A phenylalanine on an exposed strand of the target, the substrate-binding protein of a LysR family transcriptional regulator from Actinomycetes, lay amid the site covered by this 77-residue minibinder. Every structure and binding effect here is a model's prediction, presumably a fair guess but never measured.

Target: MDDRGLDVSSVVWASEAVYLSIDPSRTTEPITVERLAERPLILPEARWGNADPTRRQLLERAQNAGVSLSPVVEVESPALALTLAARGVGDTVISLPLARSLGHLENLRWVSLDPPLPETFAFITRRDAHLSPATRVLMELATKHLGRLEVPPPR

Starting binder: SNTFTIKLPDALSLDGQKTDDPDKLKPPVKVDLEKGVIRLILNVVSGGSIILDIPADDPDYDKALRAARRVYEEEQQ

Here is the predicted structure of the unmutated complex.
Amino acid sequence: MDDRGLDVSSVVWASEAVYLSIDPSRTTEPITVERLAERPLILPEARWGNADPTRRQLLERAQNAGVSLSPVVEVESPALALTLAARGVGDTVISLPLARSLGHLENLRWVSLDPPLPETFAFITRRDAHLSPATRVLMELATKHLGRLEVPPPR
Amino acid sequence: SNTFTIKLPDALSLDGQKTDDPDKLKPPVKVDLEKGVIRLILNVVSGGSIILDIPADDPDYDKALRAARRVYEEEQQ
């Protein structure tokens, strides 16, 4: 509760990160971390390092499997990673809801990790913020409609 | 018809990530009455946004529209 004066709500949505590539032969089945280590990876910038939950979970899986993830490109944001992947620079692992929102799924193929890489979403609010009743209604509707987004099953 | 934009005070945190960047904490909500849809745009702390569309035939549309208009009015003050 002390981080930068921010409050984090309870979890409002559970989803997953997925492996994305322009190459359909690489997305025929869920991908293990051993297979991921063989790919030309684009990963979000290490400035967030082990504080990035997605990157941290991937690195932990690699360590447990005895492989190293050596990305060919590290970029500042998931959006840039997705853009480079869509241009064929490499493959990436990005939050599925974020990839769907950016619209790049039509240019990319994707599969779950094996096992899935779970993600959780929660709202962050400044600790001293006042939320009007109308704002609370919109937040409740956003939560409801997040739960209605289609998350394609693994393969 | 009218299009307007409002701001929600919150961003979405993936797996507990936090930010002190004020630009990431004020995602806009865009209402597009010409197309009969209310679009909620939720910024994600790690970058990017999640877009939720509430179309006019959704049972939540009227409630969403009224709430969005009320927040817009509050922001004008």
């Amino acid at each position: 509760m002390d981080d930068r004066g921010l409050d984090v709500s309870s979890v409002v949505w559970a989803s997953e990160a997925v492996y994305l590539s322009i190459d359909p032969s690489r997305t025929t089945e869920p991908i293990t971390v051993e297979r991921l280590a063989e790919r030309p990876l684009i990963l979000p910038e290490a400035r967030w390092g082990n504080a990035d939950p997605t990157r941290r979970q991937l690195l932990e899986r690699a360590q447990n499997a005895g492989v190293s993830l050596s990305p060919v490109v590290e970029v500042e944001s998931p959006a840039l990673a997705l853009t480079l992947a869509a241009r064929g620079v490499g493959d990436t692992v990005i939050s599925l809801p974020l990839a769907r929102s950016l619209g790049h799924l039509e240019n990319l193929r994707w599969v779950s990790l094996d096992p899935p890489l779970p993600e959780t979403f929660a709202f962050i609010t400044r600790r001293d913020a006042h939320l009007s009743p109308a704002t609370r209604v919109l937040m409740e509707l956003a939560t409801k409609h997040l739960g209605r987004l289609e998350v394609p099953p693994p393969r | 018809s009218n299009t307007f934009t409002i701001k929600l005070p919150d961003a979405l945190s993936l797996d507990g990530q936090k930010t002190d960047d004020p630009d990431k904490l004020k995602p806009p909500v865009k209402v597009d009455l010409e197309k009969g849809v209310i679009r909620l745009i939720l910024n994600v702390v790690s970058g990017g946004s999640i877009i939720l569309d509430i179309p006019a035939d959704d049972p939540d549309y009227d409630k969403a529209l009224r709430a969005a208009r009320r927040v817009y009015e509050e922001e004008q003050q």

That phenylalanine, target F121, met binder L12, L14, V44 and I50. The binder's second strand paired with target T120 to I124, while its helix lay along the target helix running from A134 to L149.

The run began with P9D/A64R. Binder loop residue P9 had rested against target L131 and T135, and helical A64 had grazed target L138 and L141. Computed binding went down. D9 found no steady partner, R64 reached L141 but sat near target K144, and the pose shifted. Repulsion between those positive charges may have contributed.

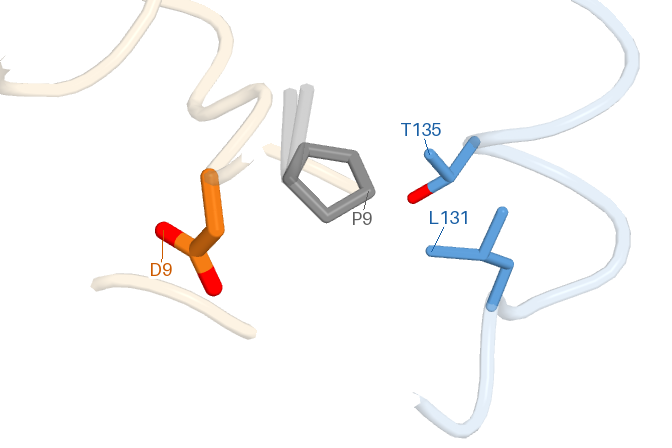
P9D beside target L131 and T135, with the old side chain gray, the new one orange and target residues blue. Only one of the repeated predictions is pictured each time, with dashes for its possible hydrogen bonds; the description keeps to bonds found in a majority of the models.

I6M/L52A changed two strand residues, I6 just within reach of target L138 and L52 nestled among target A142, H145, L146 and L149. The pair was predicted to be tolerated, without displacing the parent sequence. M6 made no lasting contact and A52 kept only A142 and L146, so the leucine's full reach seemed dispensable.

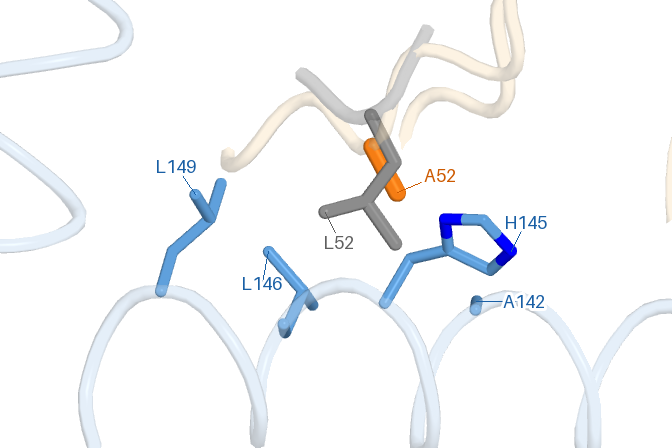
L52A with target A142, H145, L146 and L149.

Q17L/K18Q/V45K altered the loops. Q17 had touched target P53, K18 had lain against target V8 and I124, and V45 had skimmed I124. The variant scored level with the parent sequence. Only a glancing contact from Q18 to target R56 remained, suggesting that these side chains had contributed little.

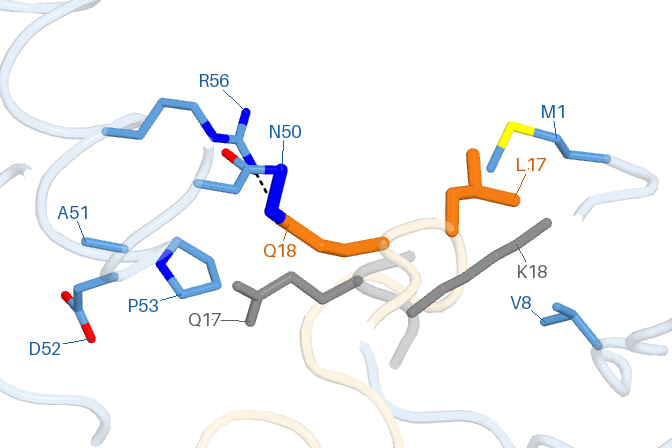
K18Q and Q17L near target V8, P53 and R56.

In A11G/L52M, the alanine had shared a backbone hydrogen bond with target I124, and L52 again gave up its place against the target helix. Predicted binding hardly moved. G11 merely brushed I124, while M52 retained A142, H145 and L146, another sign that position 52 was accommodating.

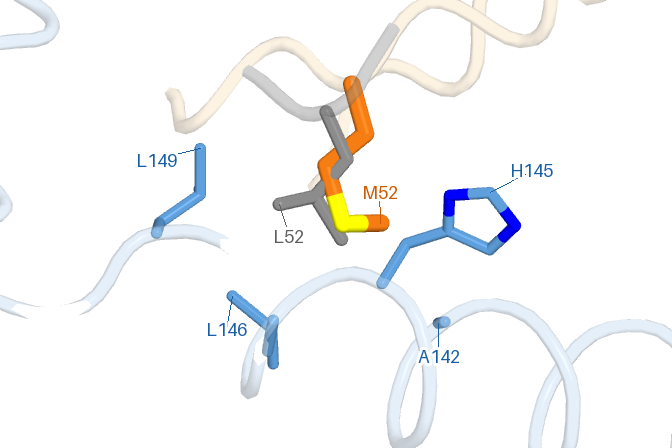
L52M with target A142, H145, L146 and L149.

Next came K7E/D15N. K7 had no steady target partner, whereas D15, just past the paired strand, hydrogen-bonded to the backbone and side chain of target T120. This was a predicted gain and became the parent sequence. N15 preserved those bonds and added contact with target E119. A neutral amide plausibly suited that acidic neighbour better than a carboxylate, although E7, still out of contact, could have helped indirectly.

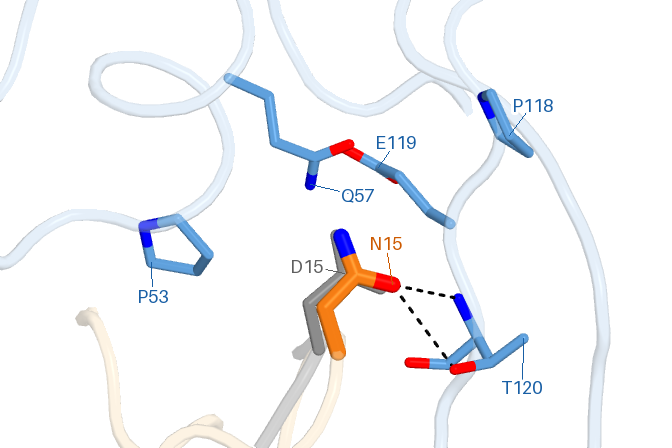
D15N beside target E119 and T120.

P9S/R70Y/E74S replaced a proline that touched target L131 and T135 and bonded through its backbone to target T125, along with two helix residues, R70 against target A134 and E74 hydrogen-bonded to target S132. Computed binding stayed about the same. Y70 still met A134, but neither serine engaged the target. In hindsight, losing the proline's contacts was probably not enough to explain the loss with P9D/A64R.

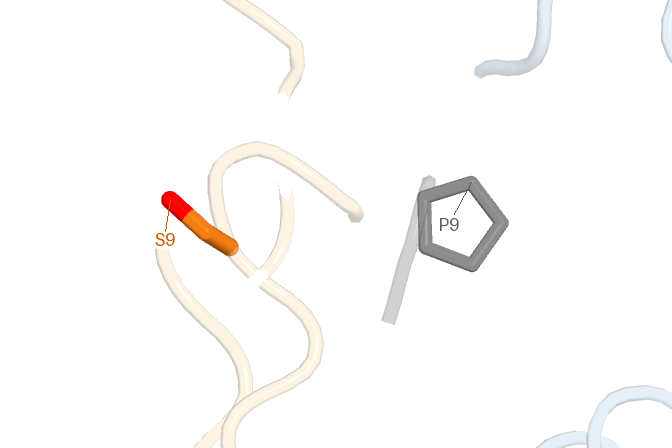
P9S, with the old binder superimposed on the new pose and no target residue near enough to draw.

D10V/P28D moved an acid from one position to another. Loop residue D10 had sat against target F123, T125 and M139, hydrogen-bonding to T125, while P28 had no regular contact. The result was a large predicted gain, and both edits were carried forward. V10 kept the same neighbours without the hydrogen bond, and D28 stayed clear of the target. Burying a carboxylate beside phenylalanine and methionine is costly, so valine was the likelier source of the gain, though it was never tested alone.

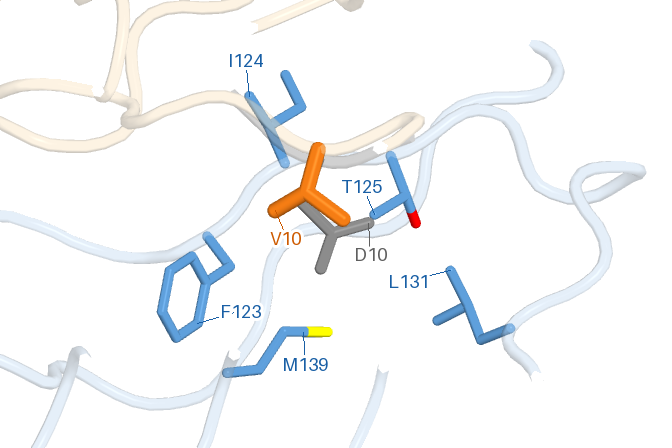
D10V among target F123, T125 and M139.

L8A/P27M/K63R followed. Strand residue L8 had leaned on target T135 and L138, P27 had no stable partner, and helical K63 had stretched across target V137 and L141. This variant scored above the parent sequence and replaced it. R63 kept both contacts and added a salt bridge to target E140, while A8 only grazed T135 and M27 grazed L138. Binder Q17 also gained a hydrogen bond to target R56. The salt bridge offered a reasonable explanation, but the credit could not be divided.

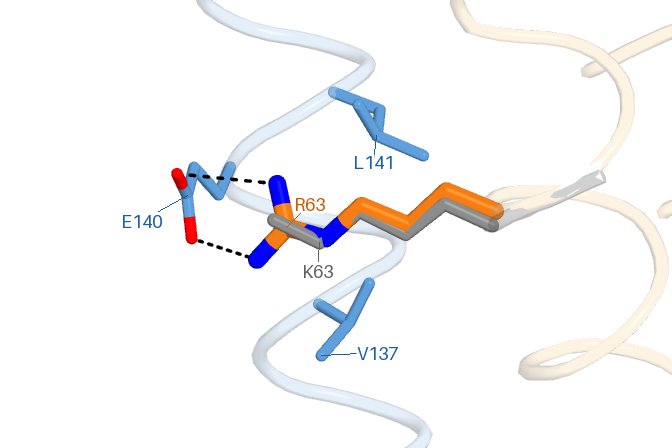
K63R with target V137, E140 and L141.

With I6F/D58E, both side chains grew. I6 had scarcely reached target L138, and loop residue D58 had formed a salt bridge with target R148. No real change in binding was predicted. F6 settled against L138, and E58 kept the bridge while adding target H145. Binder L52 lost H145 and binder D60 lost R148, so the gains may have been offset.

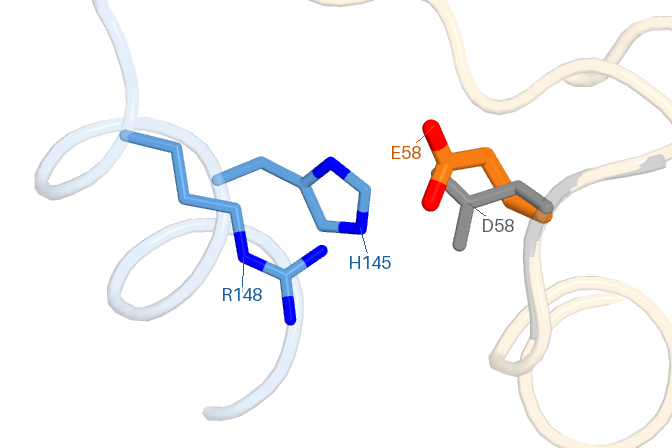
D58E with target H145 and R148.

A11P/K18V returned to the alanine bonded to the backbone of target I124 and the lysine lying across target L6, V8 and I124. It was expected to be a weaker binder. P11 kept a backbone bond and pressed against I124, V18 retained only I124, and binder Q17 lost its bond to target R56. Since K18Q had shed contacts harmlessly, suspicion fell more on proline, which is poorly suited to a paired strand.

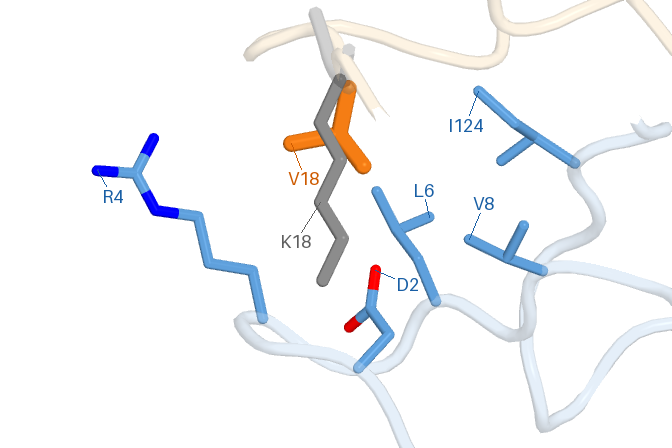
K18V near target L6, V8 and I124.

D60F/A67V edited the binder helix. D60 had touched target L141, formed salt bridges with K144 and R148 and hydrogen-bonded to H145, and A67 had faced target A134, V137 and L138. The edits were predicted to be neutral. F60 lay against L141, K144 and H145, and V67 kept the alanine's neighbours. Aromatic contact perhaps compensated for the lost ion pairs, which are often worth little near solvent.

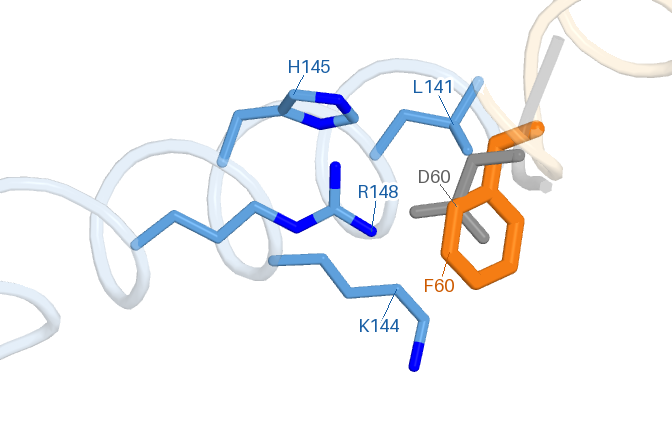
D60F with target L141, K144, H145 and R148.

In V44T/P55K/R63E, strand residue V44 had contacted target L98 and F121, P55 had no steady partner, and R63 had spanned target V137 and L141 while pairing with E140. The combination was predicted to be damaging. T44 lost both hydrophobic contacts, K55 made none, and E63 stayed on V137 and L141 without the salt bridge. Either a hydroxyl in the greasy patch or an acid beside E140 could have been responsible.

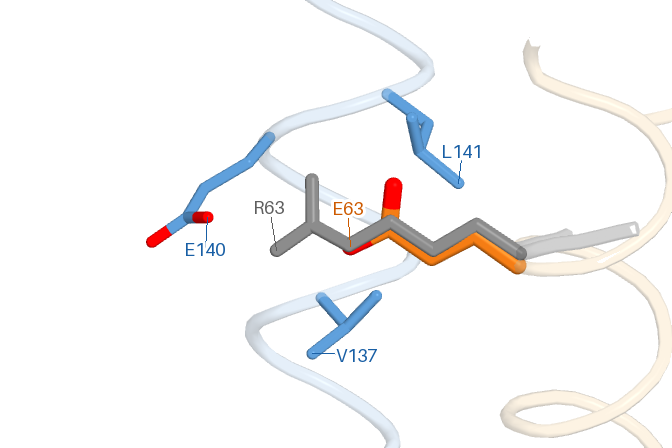
R63E with target V137, E140 and L141.

A8L/A68V/E74I added hydrophobic bulk where A8 had skimmed target T135, A68 had skimmed target L138 and E74 had bonded to target S132. It scored alongside the parent sequence. L8 regained T135 and L138, V68 met L138 more fully, and I74 made no stable contact. More coverage of L138 apparently bought little.

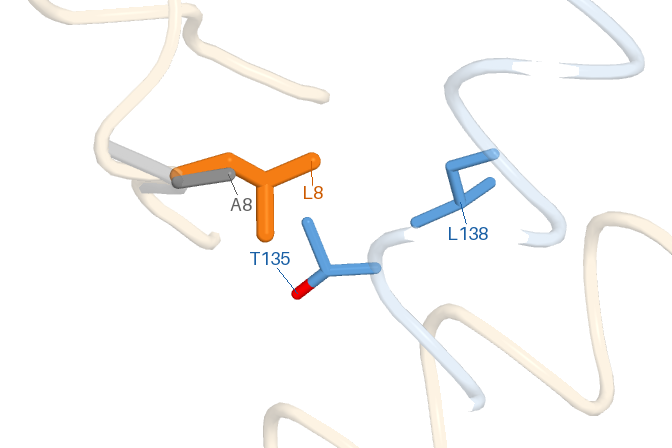
A8L with target T135 and L138.

A8N/L40Y changed that same alanine near target T135 and a strand leucine resting on target A142. Computed binding was essentially unchanged. N8 hydrogen-bonded to T135, and Y40 kept A142 while touching target L138 and bonding to its backbone. The new bonds may only have replaced bonds to water, and binder D60 lost its bridge to target R148.

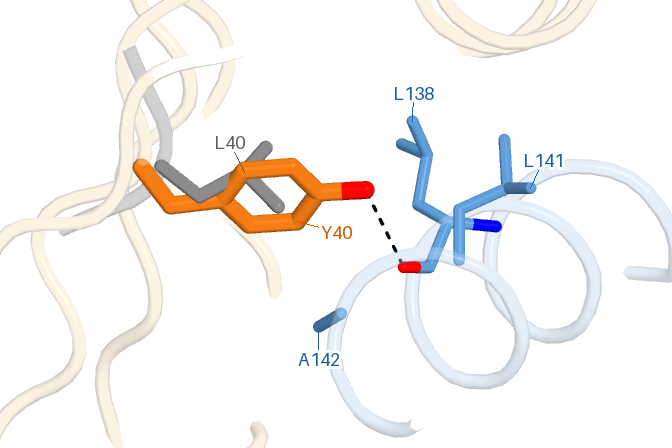
L40Y with target L138, L141 and A142.

A11V/S46L/A68N involved A11, paired with target I124, loop residue S46, against target P53, and A68, at the edge of target L138. A large predicted loss followed. V11 kept the backbone bond, L46 added target N50 to P53, and N68 still grazed L138. Elsewhere binder I50 lost target W13 and binder K18 lost target V8. These modest changes did not explain so steep a fall, though position 11 had now featured in a loss with both proline and valine.

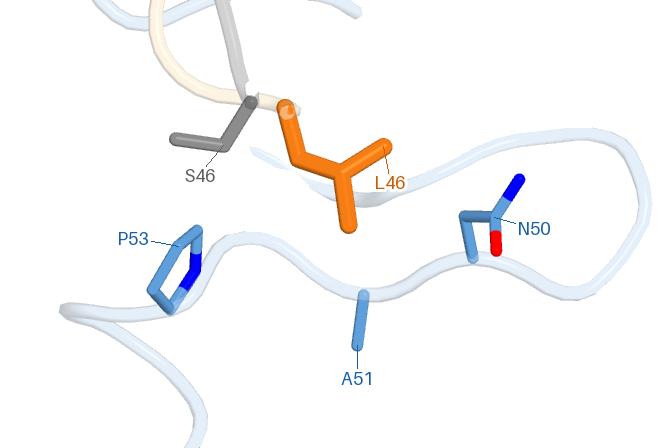
S46L with target N50, A51 and P53.

L12M/A68E exchanged the strand leucine lying on target F121 and F123 and, again, the alanine beside target L138. Both together were predicted to be tolerated. M12 held the two rings and added target A122, presumably doing the same hydrophobic job, while E68 stayed marginal. Binder I50 lost target W13 here too, making that an unlikely sole cause of the preceding loss.

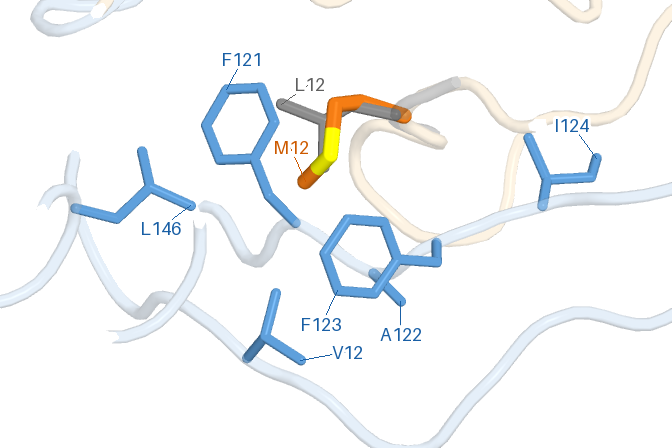
L12M with target F121, A122 and F123.

I6A/R70K shortened the isoleucine near target L138 and the arginine on target A134. Predicted binding held steady. A6 was out of contact and K70 still touched A134, consistent with both positions being peripheral.

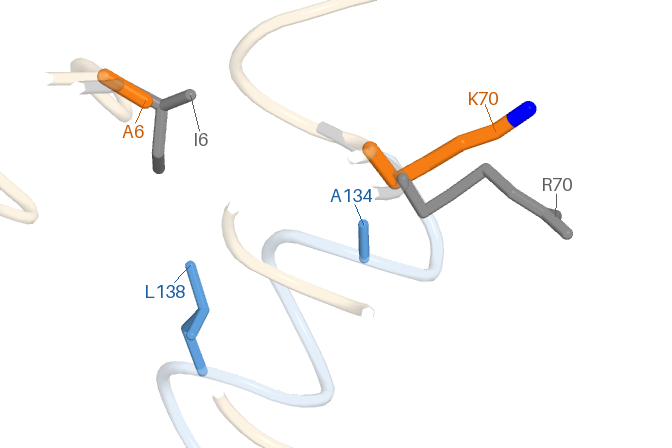
R70K and I6A with target A134 and L138.

The best design was therefore the parent sequence established by L8A/P27M/K63R, which also carried K7E/D15N and D10V/P28D. It was expected to be a far stronger binder than the start, with a confidently modelled interface.

Final binder: SNTFTIEAPVALSLNGQKTDDPDKLKMDVKVDLEKGVIRLILNVVSGGSIILDIPADDPDYDRALRAARRVYEEEQQ

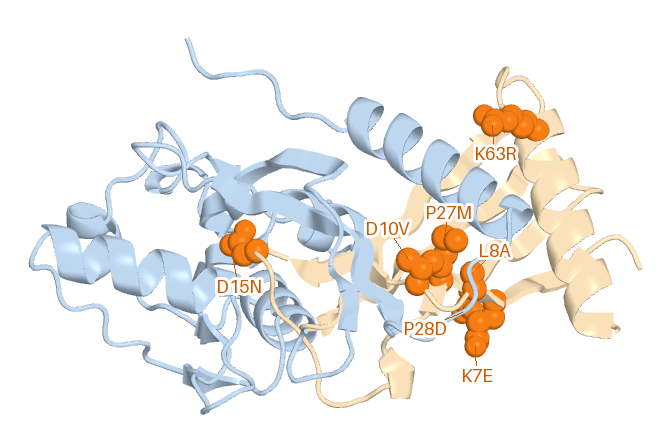
The final complex, with the target pale blue, the binder pale orange and side chains that differ from the start as orange spheres.

The predictions favored a binder strand paired with target T120, A122 and I124 and flanked by hydrophobic side chains: valine at binder position 10 against target F123 and M139, leucine or methionine at 12 over F121 and F123, and V44 and I50 toward target L98, F121 and W13. They also favored neutral asparagine at 15 beside target E119 and arginine at 63 reaching target E140. Binder positions 6, 8, 40, 52, 58, 60, 70 and 74 accepted substitutions with little computed effect.

Because every step combined edits, the cautions remained inferences. The predictions argued against acids at binder positions 10, 15 and 63, a polar residue at 44, a positive charge at 64 near target K144, and anything larger than alanine at 11. Leucine at 46 and asparagine at 68 also remained suspect. Overall, matching charge and polarity to the neighbouring target residues appeared to matter more than adding contacts.